The target is HyCI, the hydrogenase 3 maturation endopeptidase, from an Omnitrophica bacterium. Its binding site spans two helical stretches and a neighbouring loop, with hydrophobic side chains set among charged ones. All structures and binding changes here come from computation, not experiment.

The target sequence: MHKISYDEFLEALKGRVKGKVVILGIGNELRGDDGFGPYVAEALKGKVEAVVYNCGTVLENYYNPIVKERPDVIILLDIINFNAPFGEMGVFEKDDILKVGFSTHNVSPRVFIELLESSIKADIIMVGVKPKETAFGDELSHEVKESAELLKGFFIKLLSKKAD

The starting design, a 75-residue minibinder: SLLALLKRLVKEDLEDATEFLQFFMKIAKDDDSPDAKKFRAAARDFLENSKDDREAAEKIFEKHRKKFKKYLDKQ

Predicted complex (target, then binder):
Amino acid sequence: MHKISYDEFLEALKGRVKGKVVILGIGNELRGDDGFGPYVAEALKGKVEAVVYNCGTVLENYYNPIVKERPDVIILLDIINFNAPFGEMGVFEKDDILKVGFSTHNVSPRVFIELLESSIKADIIMVGVKPKETAFGDELSHEVKESAELLKGFFIKLLSKKAD
Amino acid sequence: SLLALLKRLVKEDLEDATEFLQFFMKIAKDDDSPDAKKFRAAARDFLENSKDDREAAEKIFEKHRKKFKKYLDKQ
């Protein structure tokens, strides 16, 4: 993974987000930057034309609801510890994610993506941010919070509800 | 299908097969249906007795294939 510009990151997302969208916020909001996904998910609820789930650490509770929605696009929001400055965001594919054991999320993103692919036909997009700090605490670091706010603004614009 | 994914994972990556089964055991934990109970018992047998032994894991998977199929096909 090499650093890409914020504009390149946004263009990668924009070109793939079509049809019925489900957004999943994943992570432990009591573990610093691991609260990134939940933070963005809560900020988007009610403000975008998409189903938004704050999954937190209980992804399993949302498997059946997600499959029932039959979305065209599923966006996973989580931290990913890739080689980048703190707060840098990226779009990741299943093959880009190193295989790891259990995380604080109960199942690795790779296995979860494979579960979804076996159940539904959807474009599954992993949006990740480079965390700075995941120690106990309910606040995002400055760098990750800036990225969360940028991503929130982007999704609100991209997935705005149409008037009449 | 979910059964086909589980079969592949059992052959290719026991760690991922373990994560798969633990994931669905959590989904099934409060499901009192006979199919869910049989699934959880089959999953526990796999998790307790495969222990990085691929041949044992494949044997246990085949032992419980119908229980896995019946539950997973409903998911």

The binder meets the site with its first two helices. Each trial makes one replacement in the binder and is compared with the best design so far, the incumbent.

May I ask whether p.Phe23Asn is bad news for binding? Yes, it is predicted to be. Phe23, in the second helix, rests against the target's Glu60, Tyr63, Val107, Phe112 and Leu115. The variant has no reliable modelled pose, but a small polar amide probably suits this largely hydrophobic patch poorly.

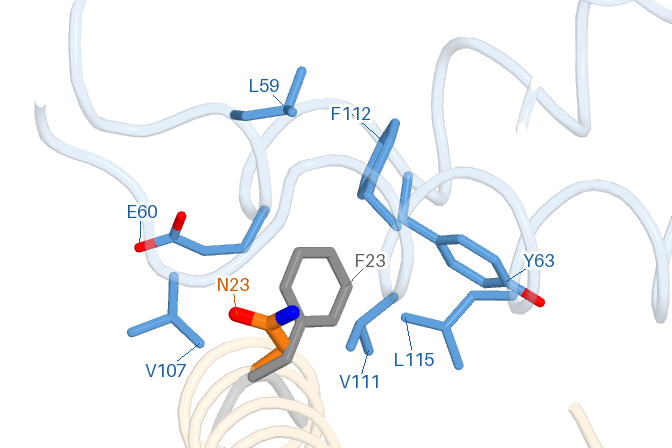
Close-up of p.Phe23Asn, with the old side chain gray, the new one orange and target residues, including Tyr63, Phe112 and Leu115, blue. Each close-up shows one of several predicted models, with close polar atoms joined by dashes; some don't hold up in repeat predictions, and the text doesn't count them.

What effect does p.Phe24His have on affinity? Predicted affinity falls sharply. Phe24 lies against the target's Tyr63 and Leu115, whereas the histidine variant cannot be placed with confidence. Histidine keeps a ring, but one that may be too polar for these neighbours.

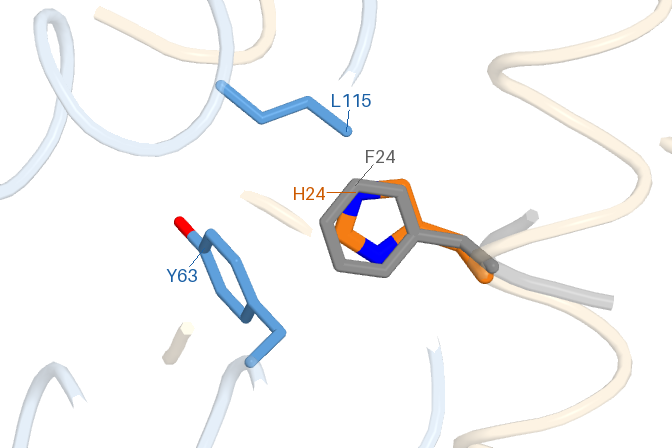
Close-up of p.Phe24His with target Tyr63 and Leu115.

How would p.Arg8His change engagement with the target? It weakens the predicted engagement. Arg8, in the first helix, forms a salt bridge with the target's Glu114. The new pose is uncertain, but histidine, shorter and mostly uncharged, is unlikely to reproduce that bridge.

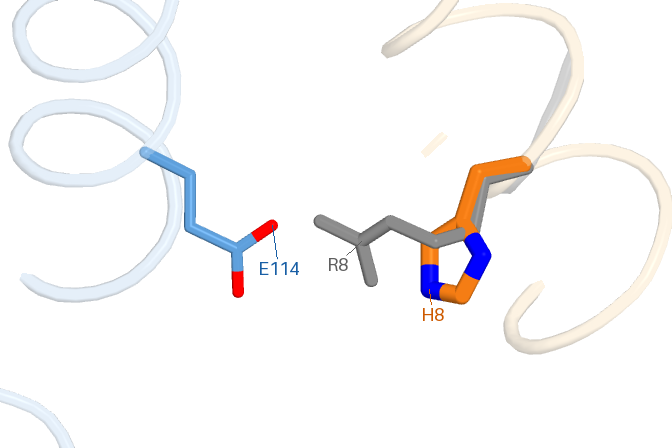
Close-up of p.Arg8His with target Glu114, the variant laid onto the earlier design's pose.

Does p.Arg8Lys retain, exceed or fall short of the incumbent's binding? It is predicted to fall short, again without a dependable pose. Since lysine keeps the positive charge, the bridge to the target's Glu114 may also need arginine's reach and its flat, hydrogen-bonding guanidinium group.

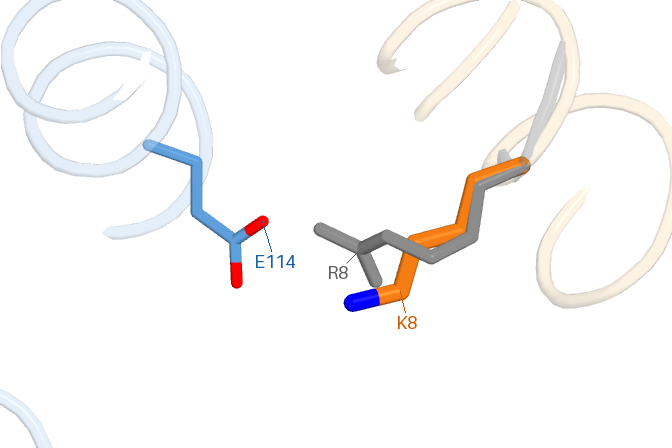
Close-up of p.Arg8Lys with target Glu114.

Would you call p.Glu19Thr a stronger or a weaker binder? Weaker, by prediction. Glu19, in the second helix, hydrogen-bonds to both the backbone and the side chain of Ser108 in the target's loop, and leans on Val111. The variant's placement is unresolved, though a short, neutral threonine may struggle to hold that loop.

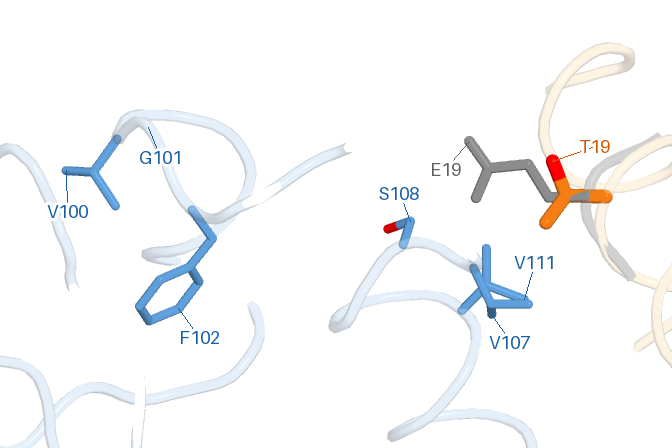
Close-up of p.Glu19Thr with target residues including Ser108 and Val111.

Is p.Leu5Arg bad news for binding? Yes, the prediction makes it very bad news. Leu5, in the first helix, nestles against the target's Glu114 and Leu115. Arginine might in principle pair with the glutamate, yet no trustworthy pose emerges, suggesting that snug nonpolar packing matters more here.

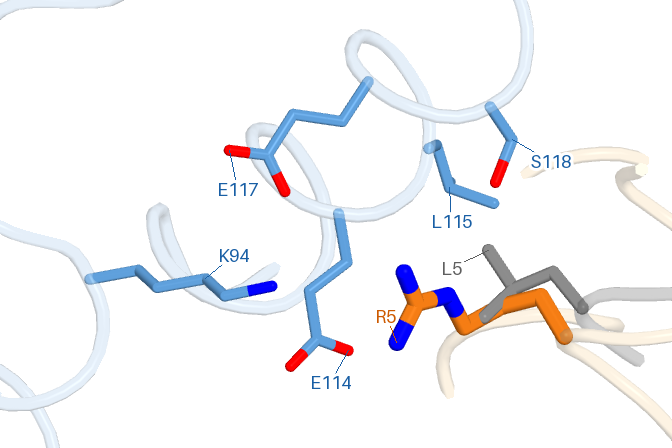
Close-up of p.Leu5Arg with target residues including Glu114 and Leu115.

How does affinity respond to p.Glu19Leu? Computed affinity decreases, and the pose is in doubt. Leucine could offer a greasy surface to the target's Val111, but its side chain cannot make glutamate's hydrogen bonds to Ser108, which is the likely cost.

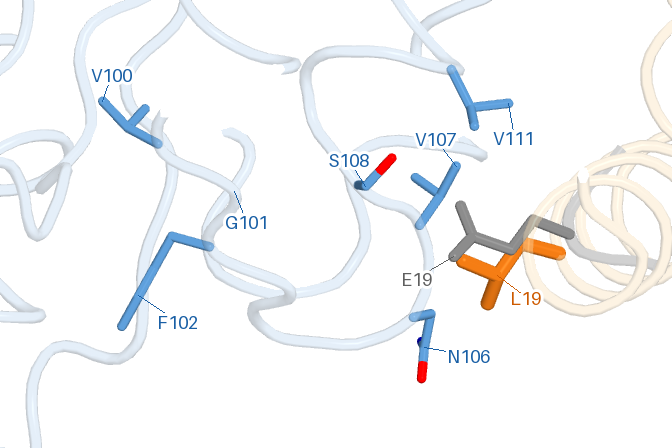
Close-up of p.Glu19Leu with target residues including Val107, Ser108 and Val111.

What would p.Phe20Arg do to engagement? It is expected to weaken it. Phe20, in the second helix, covers the target's Leu115. With no secure pose for the variant, we can only infer that a charge is unwelcome beside that leucine.

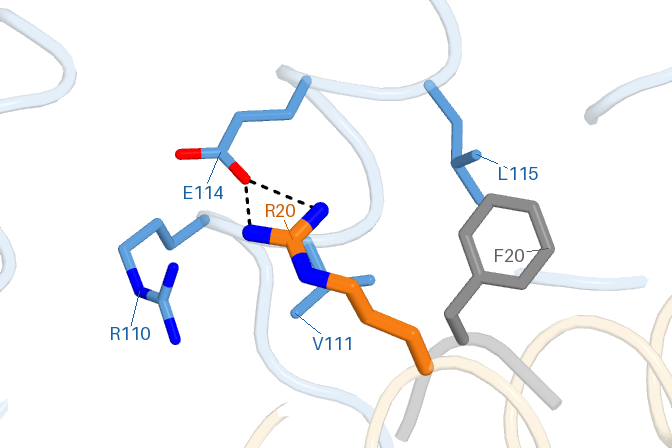
Close-up of p.Phe20Arg with target Arg110, Val111, Glu114 and Leu115.

Does p.Glu19Asp match, beat or trail the incumbent? It roughly matches it in predicted binding, so Glu19 stays. Aspartate keeps the hydrogen bond to the backbone of the target's Ser108, while giving up the side-chain bond and the Val111 contact. Elsewhere, binder Glu12 gains a salt bridge to target Arg110, which may compensate. Set beside threonine and leucine, this suggests that position 19 needs a carboxylate more than a particular length.

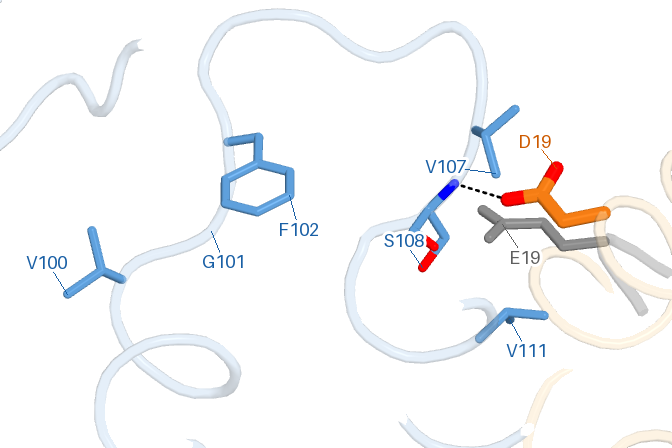
Close-up of p.Glu19Asp with target residues including Ser108 and Val111.

If we make p.Phe24Arg, is the binder stronger or weaker? Much weaker, in the model, and with no settled pose. Arginine, like histidine, brings polarity where phenylalanine meets the target's Tyr63 and Leu115, so both results point toward a large hydrophobic side chain here.

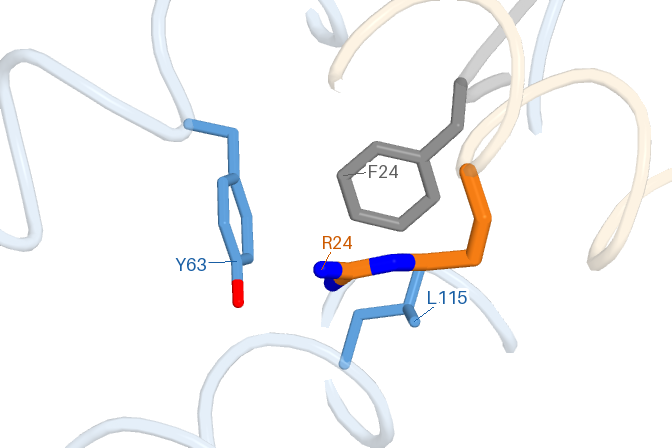
Close-up of p.Phe24Arg with target Tyr63 and Leu115.

Would p.Phe23Val be bad news for binding? It is predicted to be neither good nor bad, and the incumbent stands. Valine still touches the target's Glu60, Val107 and Leu115 but no longer reaches Tyr63 or Phe112, while binder Lys26 gains a salt bridge to Glu60. Given the asparagine result, nonpolar character seems to count for more than size at position 23, though the new bridge may offset some lost packing.

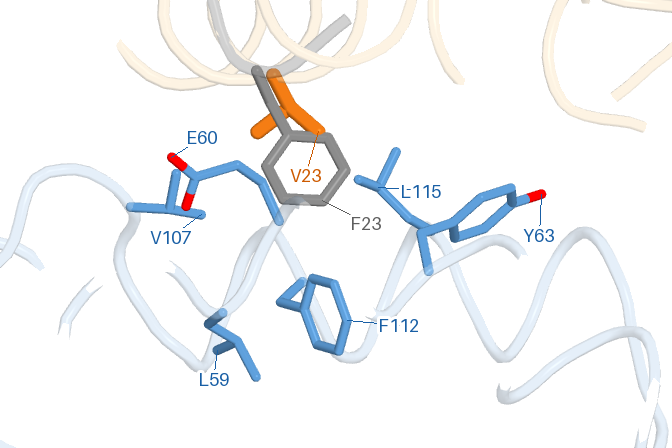
Close-up of p.Phe23Val with target residues including Glu60, Tyr63, Val107, Phe112 and Leu115.

How should we judge the effect of p.Leu9Tyr on affinity? Predicted affinity rises greatly, and this variant becomes the incumbent. Leu9, in the first helix, only grazes the target's Glu114. Tyrosine hydrogen-bonds to that glutamate and lies against Val111, and binder Leu2 now also packs against target Ser118. A ring tipped with a hydroxyl plausibly suits a spot where a hydrophobic residue adjoins an acidic one.

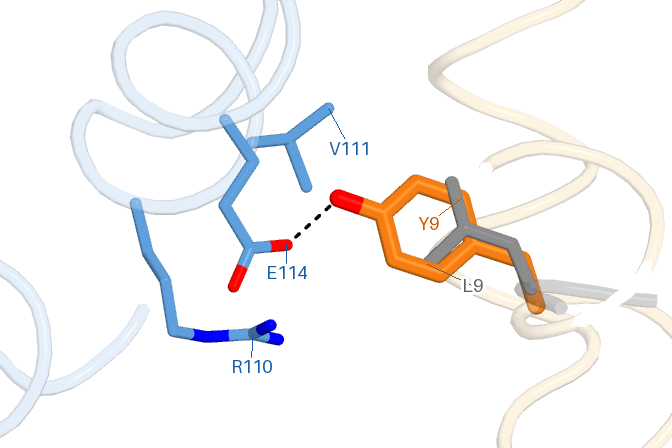
Close-up of p.Leu9Tyr with target Arg110, Val111 and Glu114.

How would p.Leu2Ile alter engagement? Modelled engagement weakens greatly. Leu2, near the start of the first helix, fits against the target's Leu115 and Ser118, whereas isoleucine merely brushes these, Tyr63 and Ser119. The two side chains are isomers, so shape is the likely difference: isoleucine branches closer to the backbone.

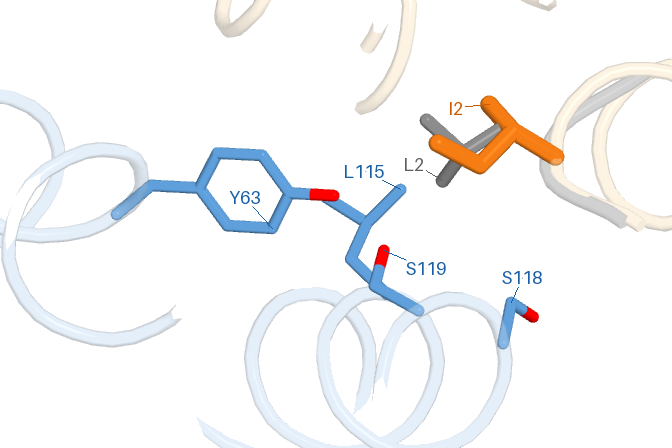
Close-up of p.Leu2Ile with target Tyr63, Leu115, Ser118 and Ser119.

Does p.Leu2Asn keep, surpass or fall below the incumbent's binding? It falls far below in the prediction. Asparagine makes hydrogen bonds to the target's Tyr63 and Ser118, but leucine's packing is gone, and binder Tyr9 loses its contact with target Val111. The polar bonds apparently cannot repay those losses, so position 2 seems to need both leucine's shape and its hydrophobicity.

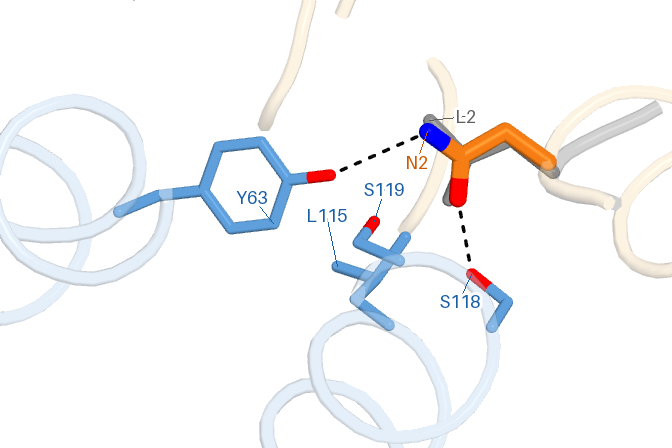
Close-up of p.Leu2Asn with target Tyr63, Leu115, Ser118 and Ser119.

Would p.Ile27Thr give a stronger or a weaker binder? A weaker one, as computed. Ile27, in the second helix, sits against the target's Glu60 and Tyr63, while threonine only skims Asn64. The smaller, more polar side chain apparently fails to keep that packing.

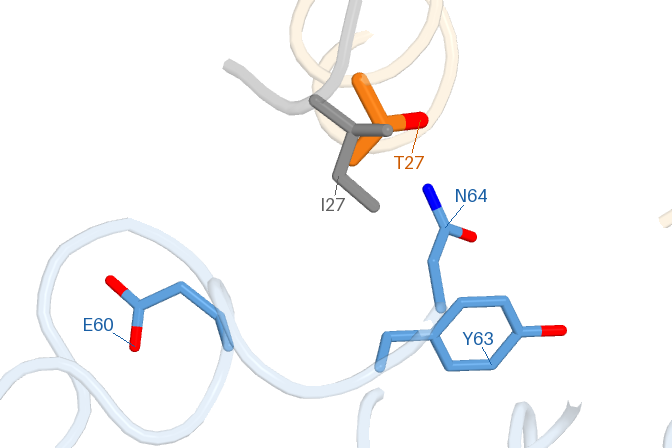
Close-up of p.Ile27Thr with target Glu60, Tyr63 and Asn64.

May I ask whether p.Glu15Ser is bad news for binding? No, predicted binding is about the same, and the replacement is not kept. Glu15, in the second helix, forms a salt bridge with the target's Lys99, whereas serine finds no lasting partner. Binder Leu2 also loses its contact with target Ser118. The bridge seems to add little, as is common for ion pairs exposed to water.

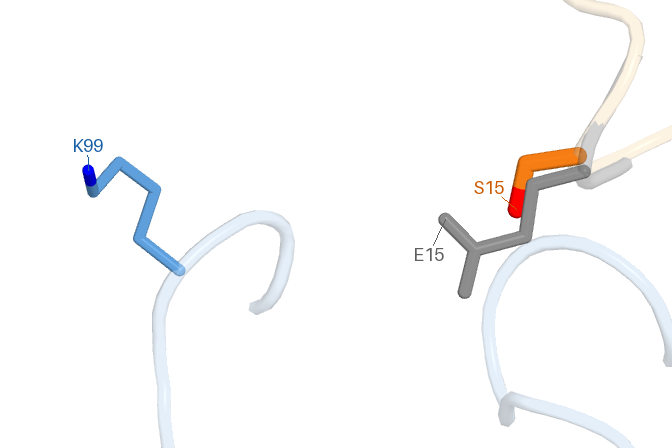
Close-up of p.Glu15Ser with target Lys99.

What does p.Ile27Val do to affinity? Predicted affinity increases, and the variant becomes the incumbent. Valine keeps isoleucine's contact with the target's Glu60 and drops the one with Tyr63, so the contacts alone do not explain the gain. Valine is close to threonine in size and shape, however, which suggests that threonine's trouble is its polarity.

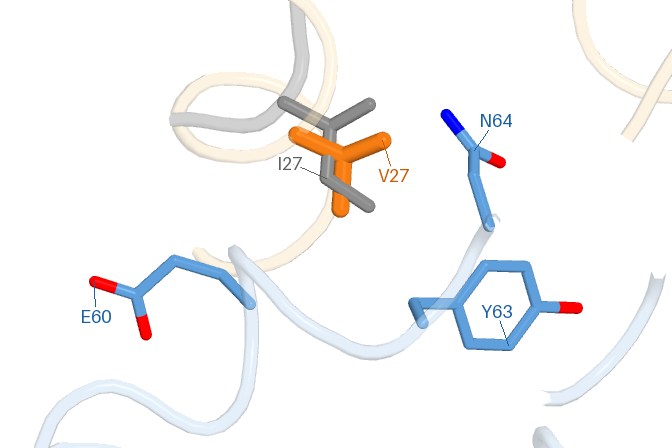
Close-up of p.Ile27Val with target Glu60, Tyr63 and Asn64.

The best design overall carries p.Leu9Tyr and p.Ile27Val. It is predicted to bind far better than the starting design, and its interface is modelled with confidence.

Its sequence: SLLALLKRYVKEDLEDATEFLQFFMKVAKDDDSPDAKKFRAAARDFLENSKDDREAAEKIFEKHRKKFKKYLDKQ

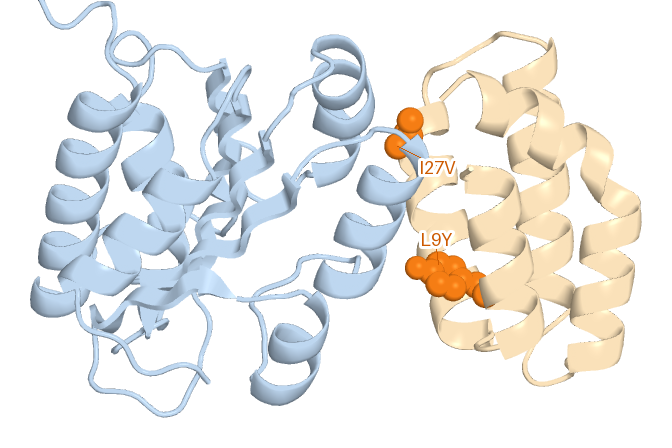
The whole final complex, with the target pale blue, the binder pale orange and the side chains that differ from the start as orange spheres.

What, then, does this target want from a binder? The predictions favor a hydrophobic cover over target Leu115 and its neighbours, supplied by binder Leu2, Leu5, Phe20, Phe24 and a nonpolar residue at 23, where valine does about as well as phenylalanine. At 27 they favor a small, nonpolar valine beside target Glu60.

Around this core, they favor Arg8 paired with target Glu114, Tyr9 reaching both Glu114 and Val111, and a carboxylate at 19 for the backbone of target Ser108. Binder Asp16 pairs with target Arg110, though its importance is untested, and the charge at 15 appears dispensable. The predictions argue against polar or charged side chains in the hydrophobic cover or at 27, against neutral ones at 19, and against assuming that a close relative will do, whether lysine for Arg8 or isoleucine for Leu2.